# Reading a nanobody interface on a DUF3224 protein

The target is a bacterial DUF3224 domain-containing protein. Its site is a stretch of β-strands and adjoining loops, addressed here by a 119-residue nanobody.

Target: MSVRTMAILTIFCLSTWLTASAESGKETNMNTAQSQTEPRTRAKAKITVQNSEAKPYDQTVSPALVEIRLSETFTGGIDGESPVRALQVLRDDKSACLVSAQRFSGKLGGRQGTFVLQGSETVENGKIKATWFVIPGSGTSDLSGLRGEGGFDGDFGKGSDGWLDYWFE

Starting binder: EVQLVESGGGLVKPGGSLRLSCAASGFTLSKYASFWFRQAPGKEREFVSAIRTDGSTEYADSVKGRFTISRDNAKNSLYLQMNSLRAEDTAVYYCVTLIVQNRYAIAYWGQGTLVTVSS

The predicted pose of the binder on its target:
């Protein structure tokens, strides 16, 4: 795979987030954000965690690096199951910074299928804050063409509330 | 409440042996990865050993072949068998468990137990 192909894939995912701010020409041109011309639906879910495990993979120096494996159950407008893998920098102050990937299987707004979410998350003072987006091209079945962005939040030791603003291409 | 309590530290001569224990309460130890770390005076904490949920283990190079980590699920306890002790093994030893909640791991630490290796 060429460097250009990898950059296009990364930029395409990032450009999906950024193309809403089109470049201004000479002061007379204002481009309309693309996401505002497409209908978007917000789906929400309660998220509960199952069968979690942390596996350190680099402990040669502090801070250690840890892989986390878990499963999540979604209930609500996103309704189904999702195995998760995450990478966390382990700190001893009970804060966290991690990235994740997960395949969701079930229903989104009544449409059956699967898709992949990529997430970025922090935990500070017991508060969870995260963003995620649908990997373009990952939707299957009735979710073919799915695009979306959202996040989840919650308090340590409790379930999380997630949402996805989605559309189809 | 999650608690980890180390015991078994003490004074030992070079070449001797000690067994450290860590009693866990408030959670099931075998569901999570657990570790021994140590900190010598004036030094940073360093990794000693790990045992994962599947029973696989890992050791720092400096202790391989001399130290053995183990877990007793019936007693909810973690152990570190230390053989062929050297002066450089002198440190406070800490039991650590990674408990996963809400997708992220939290390290819970015991209070430590002192091991002194001296003639």
């Amino acid at each position: 795979m060429s460097v250009r192909t990898m950059a296009i894939l990364t930029i395409f995912c990032l450009s999906t987030w950024l193309t809403a701010s089109a470049e201004s020409g000479k002061e007379t041109n204002m481009n309309t954000a693309q996401s505002q011309t497409e209908p978007r639906t917000r789906a929400k879910a309660k998220i509960t965690v199952q069968n979690s495990e942390a596996k350190p993979y680099d402990q040669t120096v502090s801070p250690a690096l840890v892989e986390i494996r878990l499963s999540e159950t979604f209930t609500g407008g996103i309704d189904g199951e999702s195995p998760v893998r995450a990478l966390q920098v382990l700190r001893d102050d009970k804060s966290a910074c991690l990235v994740s990937a997960q395949r969701f299987s079930g229903k989104l707004g009544g449409r059956q299928g699967t898709f992949v979410l990529q997430g970025s998350e922090t935990v500070e003072n017991g508060k969870i804050k995260a963003t995620w987006f649908v990997i373009p091209g990952s939707g299957t079945s009735d979710l073919s063409g799915l695009r979306g962005e959202g996040g989840f939040d919650g308090d340590f030791g409790k379930g999380s509330d997630g949402w996805l603003d989605y559309w189809f291409e | 409440e999650v608690q980890l309590v180390e015991s078994g530290g003490g004074l030992v001569k070079p070449g001797g042996s000690l067994r450290l224990s860590c009693a866990a309460s408030g959670f099931t130890l075998s569901k999570y990865a657990s570790f021994w770390f140590r900190q010598a005076p004036g030094k940073e904490r360093e990794f000693v050993s790990a045992i994962r949920t599947d029973g696989s283990t890992e050791y720092a190079d400096s202790v391989k072949g001399r130290f053995t980590i183990s877990r007793d699920n019936a007693k909810n306890s973690l152990y570190l068998q230390m053989n062929s002790l050297r002066a450089e093994d002198t440190a406070v030893y800490y039991c650590v468990t990674l408990i996963v909640q809400n997708r992220y791991a939290i390290a819970y630490w015991g209070q430590g137990t002192l091991v002194t290796v001296s003639s």

Every structure and binding outcome here is computed, not measured. Numbering is sequential along each chain, not by antibody convention. Mutations are always in the binder, and each mutant is compared with its parent, the best design so far.

## 1. Position 35

Threonine goes in place of CDR1's Phe35, which rests against target Pro56. The mutant is predicted to bind on par with the parent, which stays. Threonine makes no lasting contact, suggesting that the ring contributes little here.

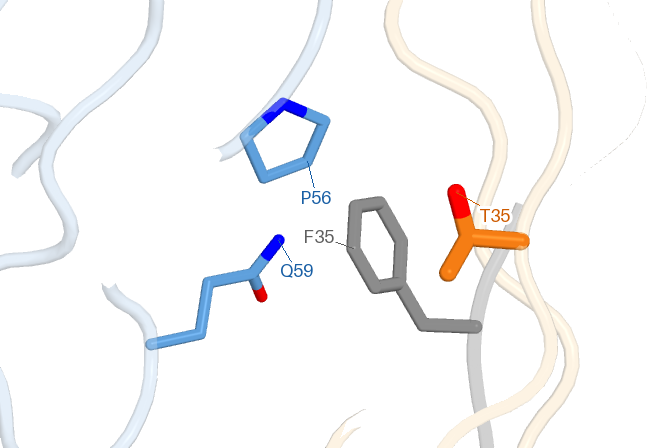
Threonine (orange) in place of Phe35 (gray), with target Pro56 and Gln59 (blue). Throughout, dashed lines are the polar contacts of just the one model drawn; only those that persist from model to model count as bonds in the text.

## 2. Positions 52 and 58

CDR2 takes lysine in place of Arg52 and serine in place of Glu58, which graze target Lys55 and Gln59, respectively. Estimated affinity is close to the parent's, and neither mutation is kept. Lys52 sits near the like-charged target Lys55, and Ser58 has no stable partner. The original contacts probably matter little.

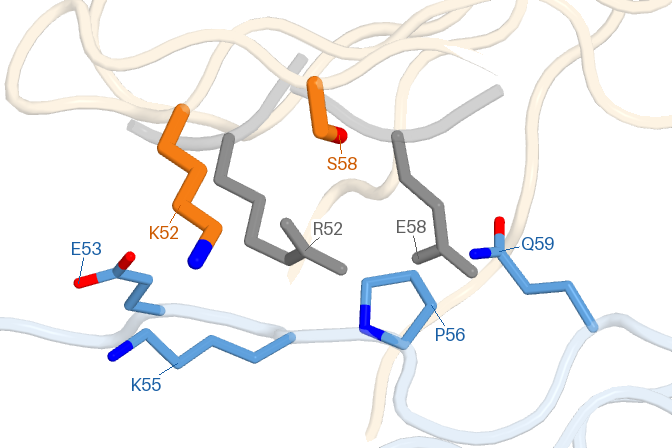
Lysine and serine in place of Arg52 and Glu58, with target Glu53, Lys55 and Gln59.

## 3. Positions 35 and 105

Tyrosine goes in place of Phe35, against target Pro56, and leucine in place of CDR3's Ala105, whose backbone hydrogen-bonds to target Gln88. Together they severely impair predicted binding. No reliable pose emerges, so crowding by the larger side chains is only a guess.

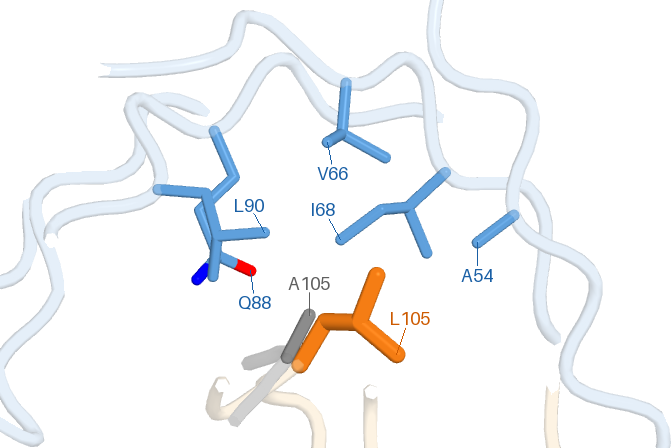
Leucine in place of Ala105, with target Val66, Ile68 and Gln88.

## 4. Positions 98 and 104

CDR3 takes arginine in place of Leu98, which touches target Ala54, Pro56, Val66 and Leu90, and phenylalanine in place of Tyr104, which touches target Ala96, Val123, Ile128 and Phe156. The pair appears highly detrimental to modelled binding. The pose is uncertain; putting charge on a hydrophobic patch and removing a hydroxyl could both contribute.

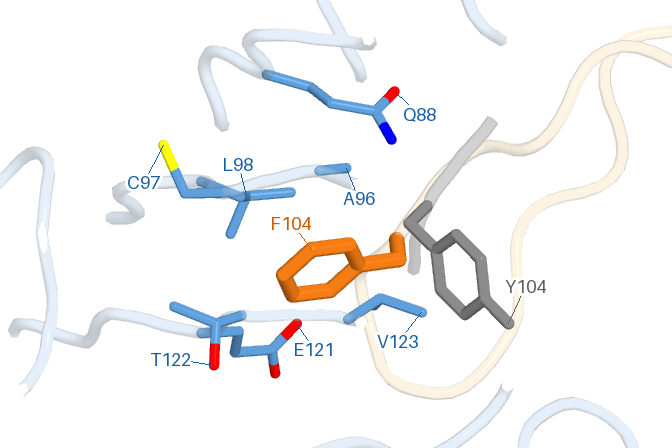
Phenylalanine in place of Tyr104, with target Gln88, Ala96 and Val123.

## 5. Positions 102 and 106

Tryptophan goes in place of Asn102 and valine in place of Ile106, both in CDR3. The asparagine touches target Ile128 and hydrogen-bonds to the Gly157 and Lys158 backbone; the isoleucine touches target Lys94 and Phe156. This mutant is predicted to bind better and becomes the parent.

Trp102 spreads over target Val49, Ile128 and Gly157 through Ser160, while Val106 retains only target Lys94. Broader packing or the smaller valine might help, but their effects are not separated.

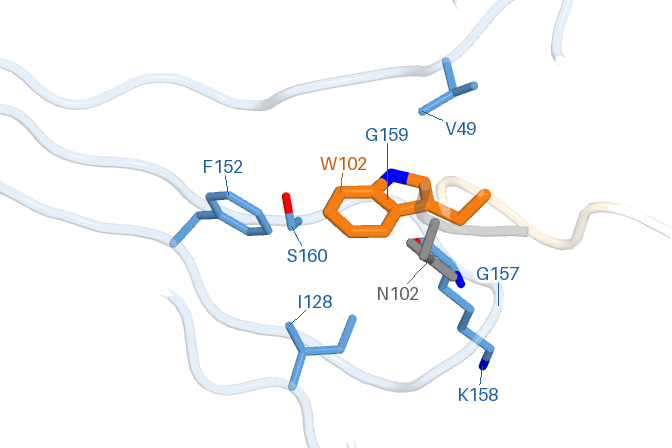
Tryptophan in place of Asn102, with target Val49, Ile128 and Gly157 through Ser160.

## 6. Positions 104 and 105

Lysine goes in place of Tyr104, which lies among hydrophobic target residues including Val123 and Phe156, and glycine in place of Ala105, backbone-bonded to target Gln88. Estimated affinity falls far below the parent's. There is no trustworthy pose, but lysine may suit this greasy surface poorly, and glycine may loosen the loop.

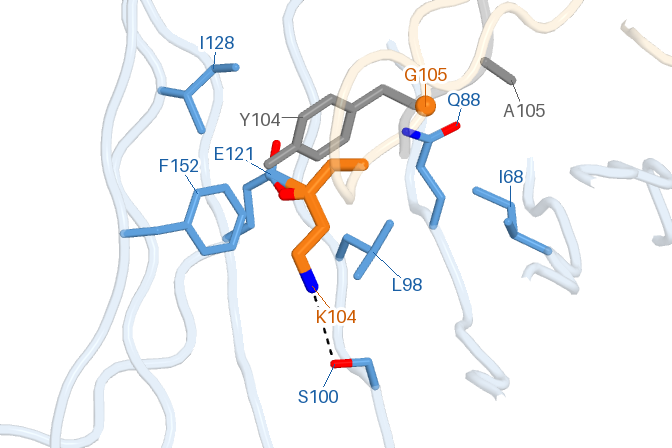
Lysine and glycine in place of Tyr104 and Ala105, with target Gln88, Leu98 and Ile128.

## 7. Positions 98 and 103

Methionine goes in place of both Leu98 and CDR3's Arg103. The leucine touches target Pro56, Val66 and Leu90; the arginine forms salt bridges with target Glu72 and Glu121. Predicted binding is essentially unaltered, and the parent stays.

Met103 lies against target Leu70 and Glu121 without pairing charges. The pose shifts, and new salt bridges from binder Arg52 and Glu58 to target Glu53 and Lys55 may compensate.

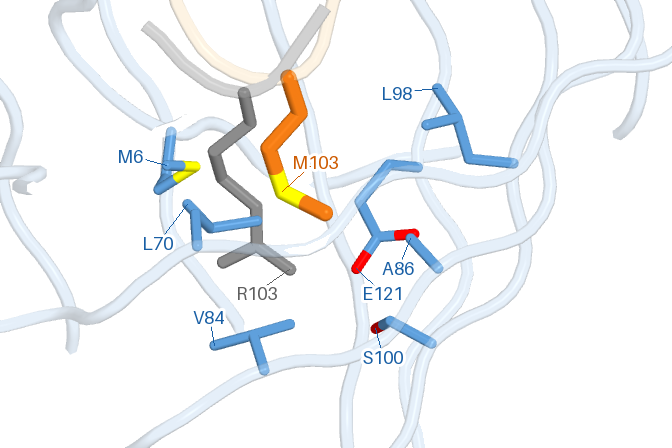
Methionine in place of Arg103, with target Leu70, Val84 and Glu121.

## 8. Positions 103 and 104

Isoleucine goes in place of Arg103, the partner of target Glu72 and Glu121, and valine in place of Tyr104, on the hydrophobic patch around target Val123. The combination appears detrimental to computed binding. Ile103 meets target Leu70, Ala86 and Leu98, while Val104 misses target Ala96 and Ile128. Lost salt bridges and thinner packing plausibly share the cost.

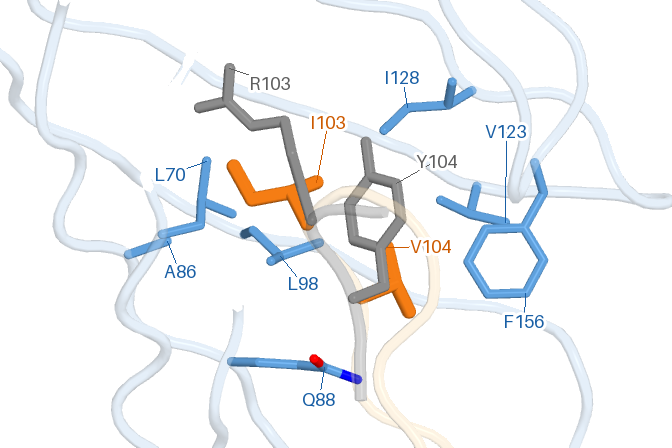
Isoleucine and valine in place of Arg103 and Tyr104, with target Leu70, Val123 and Phe156.

## 9. Positions 98 and 103

Tyrosine goes in place of Leu98, against target Pro56, Val66 and Leu90, and lysine in place of Arg103, paired with target Glu72 and Glu121. The mutant is expected to bind better, and both mutations carry forward.

Tyr98 covers target Ala54, Pro56 and Val66 and hydrogen-bonds to Gln59. Lys103 keeps the salt bridge to target Glu72 and hydrogen-bonds to target Gln102. Either may help by adding a polar contact while preserving suitable chemistry.

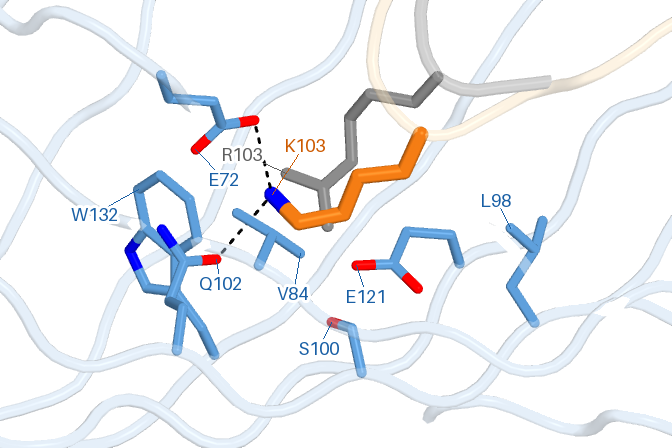
Lysine in place of Arg103, with target Glu72, Gln102 and Glu121.

## 10. Positions 102 and 103

Histidine goes in place of Trp102, now against target Ile128 and the loop around Phe156, and tyrosine in place of Lys103, paired with target Glu72. Affinity is estimated to be lower than the parent's. His102 keeps a hydrogen bond to target Ser160 but leaves Phe156; Tyr103 packs broadly but forms no salt bridge. Either loss could matter.

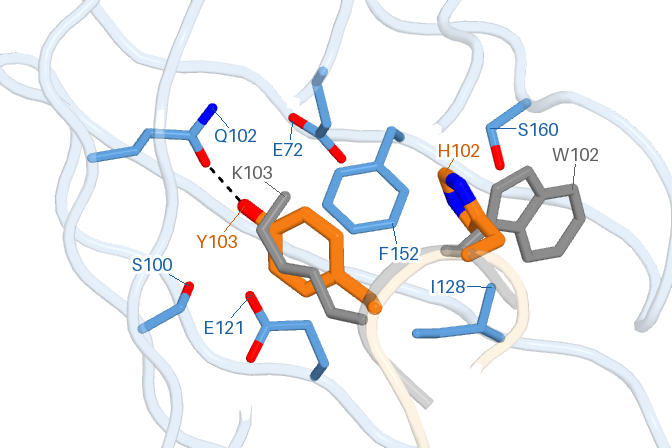
Histidine and tyrosine in place of Trp102 and Lys103, with target Glu72, Phe152 and Ser160.

## 11. Positions 101 and 104

CDR3 takes tryptophan in place of Gln101 and leucine in place of Tyr104. Both original residues touch target Phe156, and the tyrosine also hydrogen-bonds to target Lys94's backbone. The change impairs predicted binding. Trp101 adds contact with target Gly157, perhaps too little to offset Leu104 losing the hydrogen bond and target Phe156.

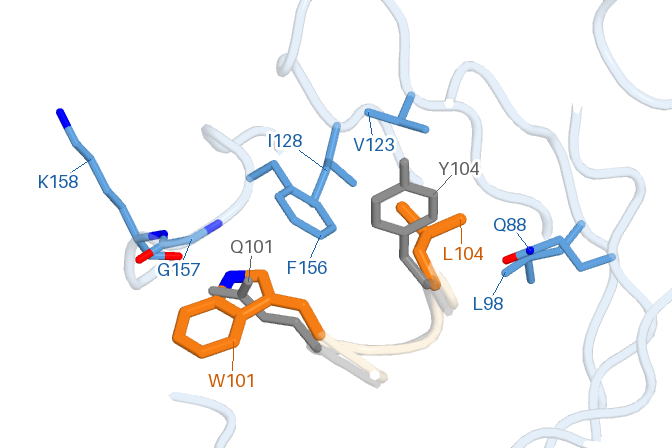
Tryptophan and leucine in place of Gln101 and Tyr104, with target Val123, Phe156 and Gly157.

## 12. Positions 53 and 101

Serine goes in place of both CDR2's Thr53, hydrogen-bonded to target Glu53, and Gln101, against target Phe156. This appears detrimental to modelled binding. Ser101 keeps its contact and bonds to target Gly157's backbone, whereas Ser53 disengages, making it the likelier, though unproven, cause.

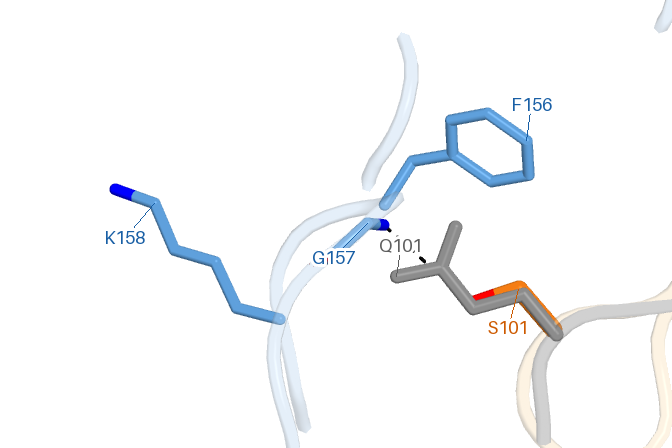
Serine in place of Gln101, with target Phe156, Gly157 and Lys158.

## 13. Position 102

Asparagine goes in place of Trp102, which touches target Ile128 and the Phe156 loop and hydrogen-bonds to Ser160. The mutant is predicted to bind better and becomes the parent.

Asn102 hydrogen-bonds to target Ser160 and the backbone of Asp155, Gly157 and Gly159, while binder Lys103 gains a salt bridge to target Glu121. A small amide seems to suit this loop's backbone better than a bulky ring. Mutant 5's gain may therefore have come from valine, or depended on different neighbours.

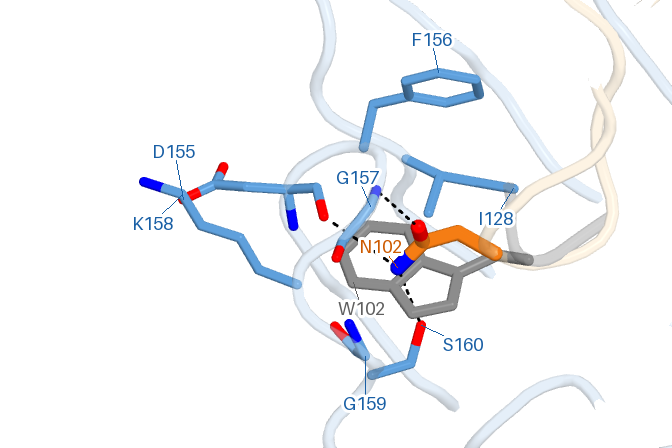
Asparagine in place of Trp102, with target Asp155 through Ser160.

## 14. Position 104

Phenylalanine goes in place of Tyr104, which now touches target Leu98, Val123, Ile128 and Phe156 and hydrogen-bonds to Gly126's backbone. Estimated affinity is lower than the parent's. Phe104 loses that bond and trades target Leu98 and Ile128 for Gln88 and Ala96. Only the hydroxyl is removed, so it probably helps seat the ring.

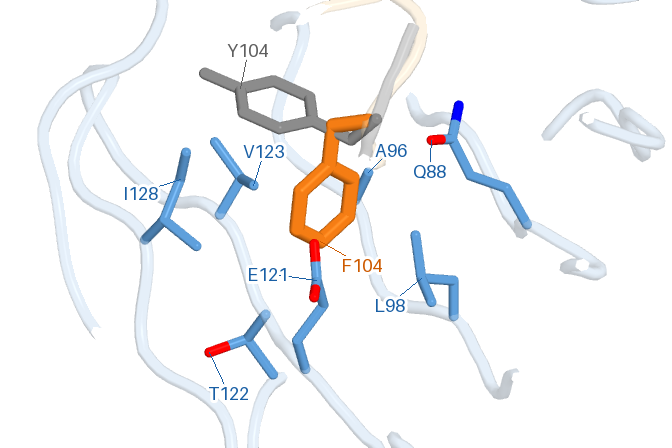
Phenylalanine in place of Tyr104, with target Gln88, Ala96, Val123 and Ile128.

## 15. Positions 99 and 100

CDR3 takes lysine in place of Ile99, against target Phe156, and tryptophan in place of Val100, against target Ser52, Ala54 and Ile68. The change sharply impairs predicted binding. Without a dependable pose, misplaced charge and excess bulk remain conjectures.

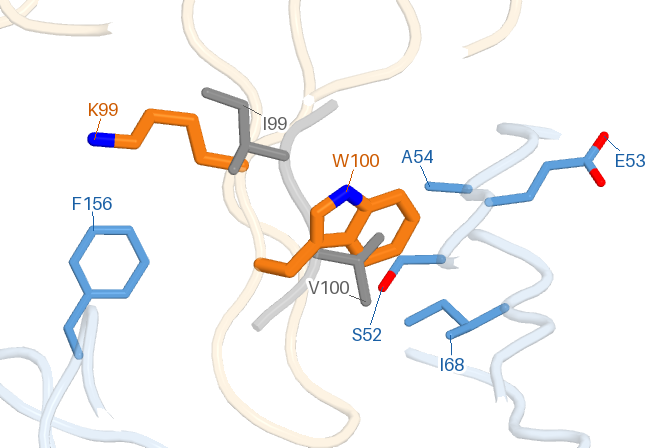
Lysine and tryptophan in place of Ile99 and Val100, with target Ala54, Ile68 and Phe156.

## What the target wants

Mutant 13 is the best overall, predicted to bind far better than the start. It carries tyrosine in place of Leu98, lysine in place of Arg103 and valine in place of Ile106.

Final binder: EVQLVESGGGLVKPGGSLRLSCAASGFTLSKYASFWFRQAPGKEREFVSAIRTDGSTEYADSVKGRFTISRDNAKNSLYLQMNSLRAEDTAVYYCVTYIVQNKYAVAYWGQGTLVTVSS

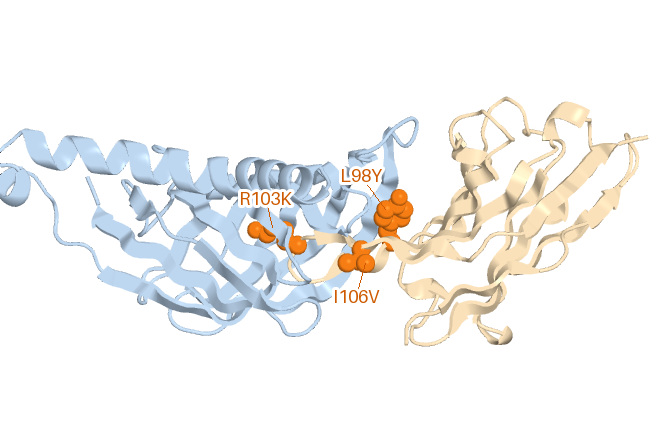
The final complex, with the target pale blue, the binder pale orange and side chains differing from the start as orange spheres.

The predictions favor an interface carried by CDR3. Binder position 98 suits a tyrosine that covers target Pro56 and Val66 and reaches Gln59. Position 102 suits a small amide that bonds to the target's loop backbone, and 103 a lysine facing target Glu72 and Glu121, although methionine is tolerated in a shifted pose. Position 104 favors tyrosine, hydroxyl included: every mutant replacing it fares worse.

Paired mutations suggest, less firmly, keeping binder Thr53, compact hydrophobic residues at 99 and 100, and alanine at 105. They argue against charge on the hydrophobic patches and extra bulk at 100 or 105.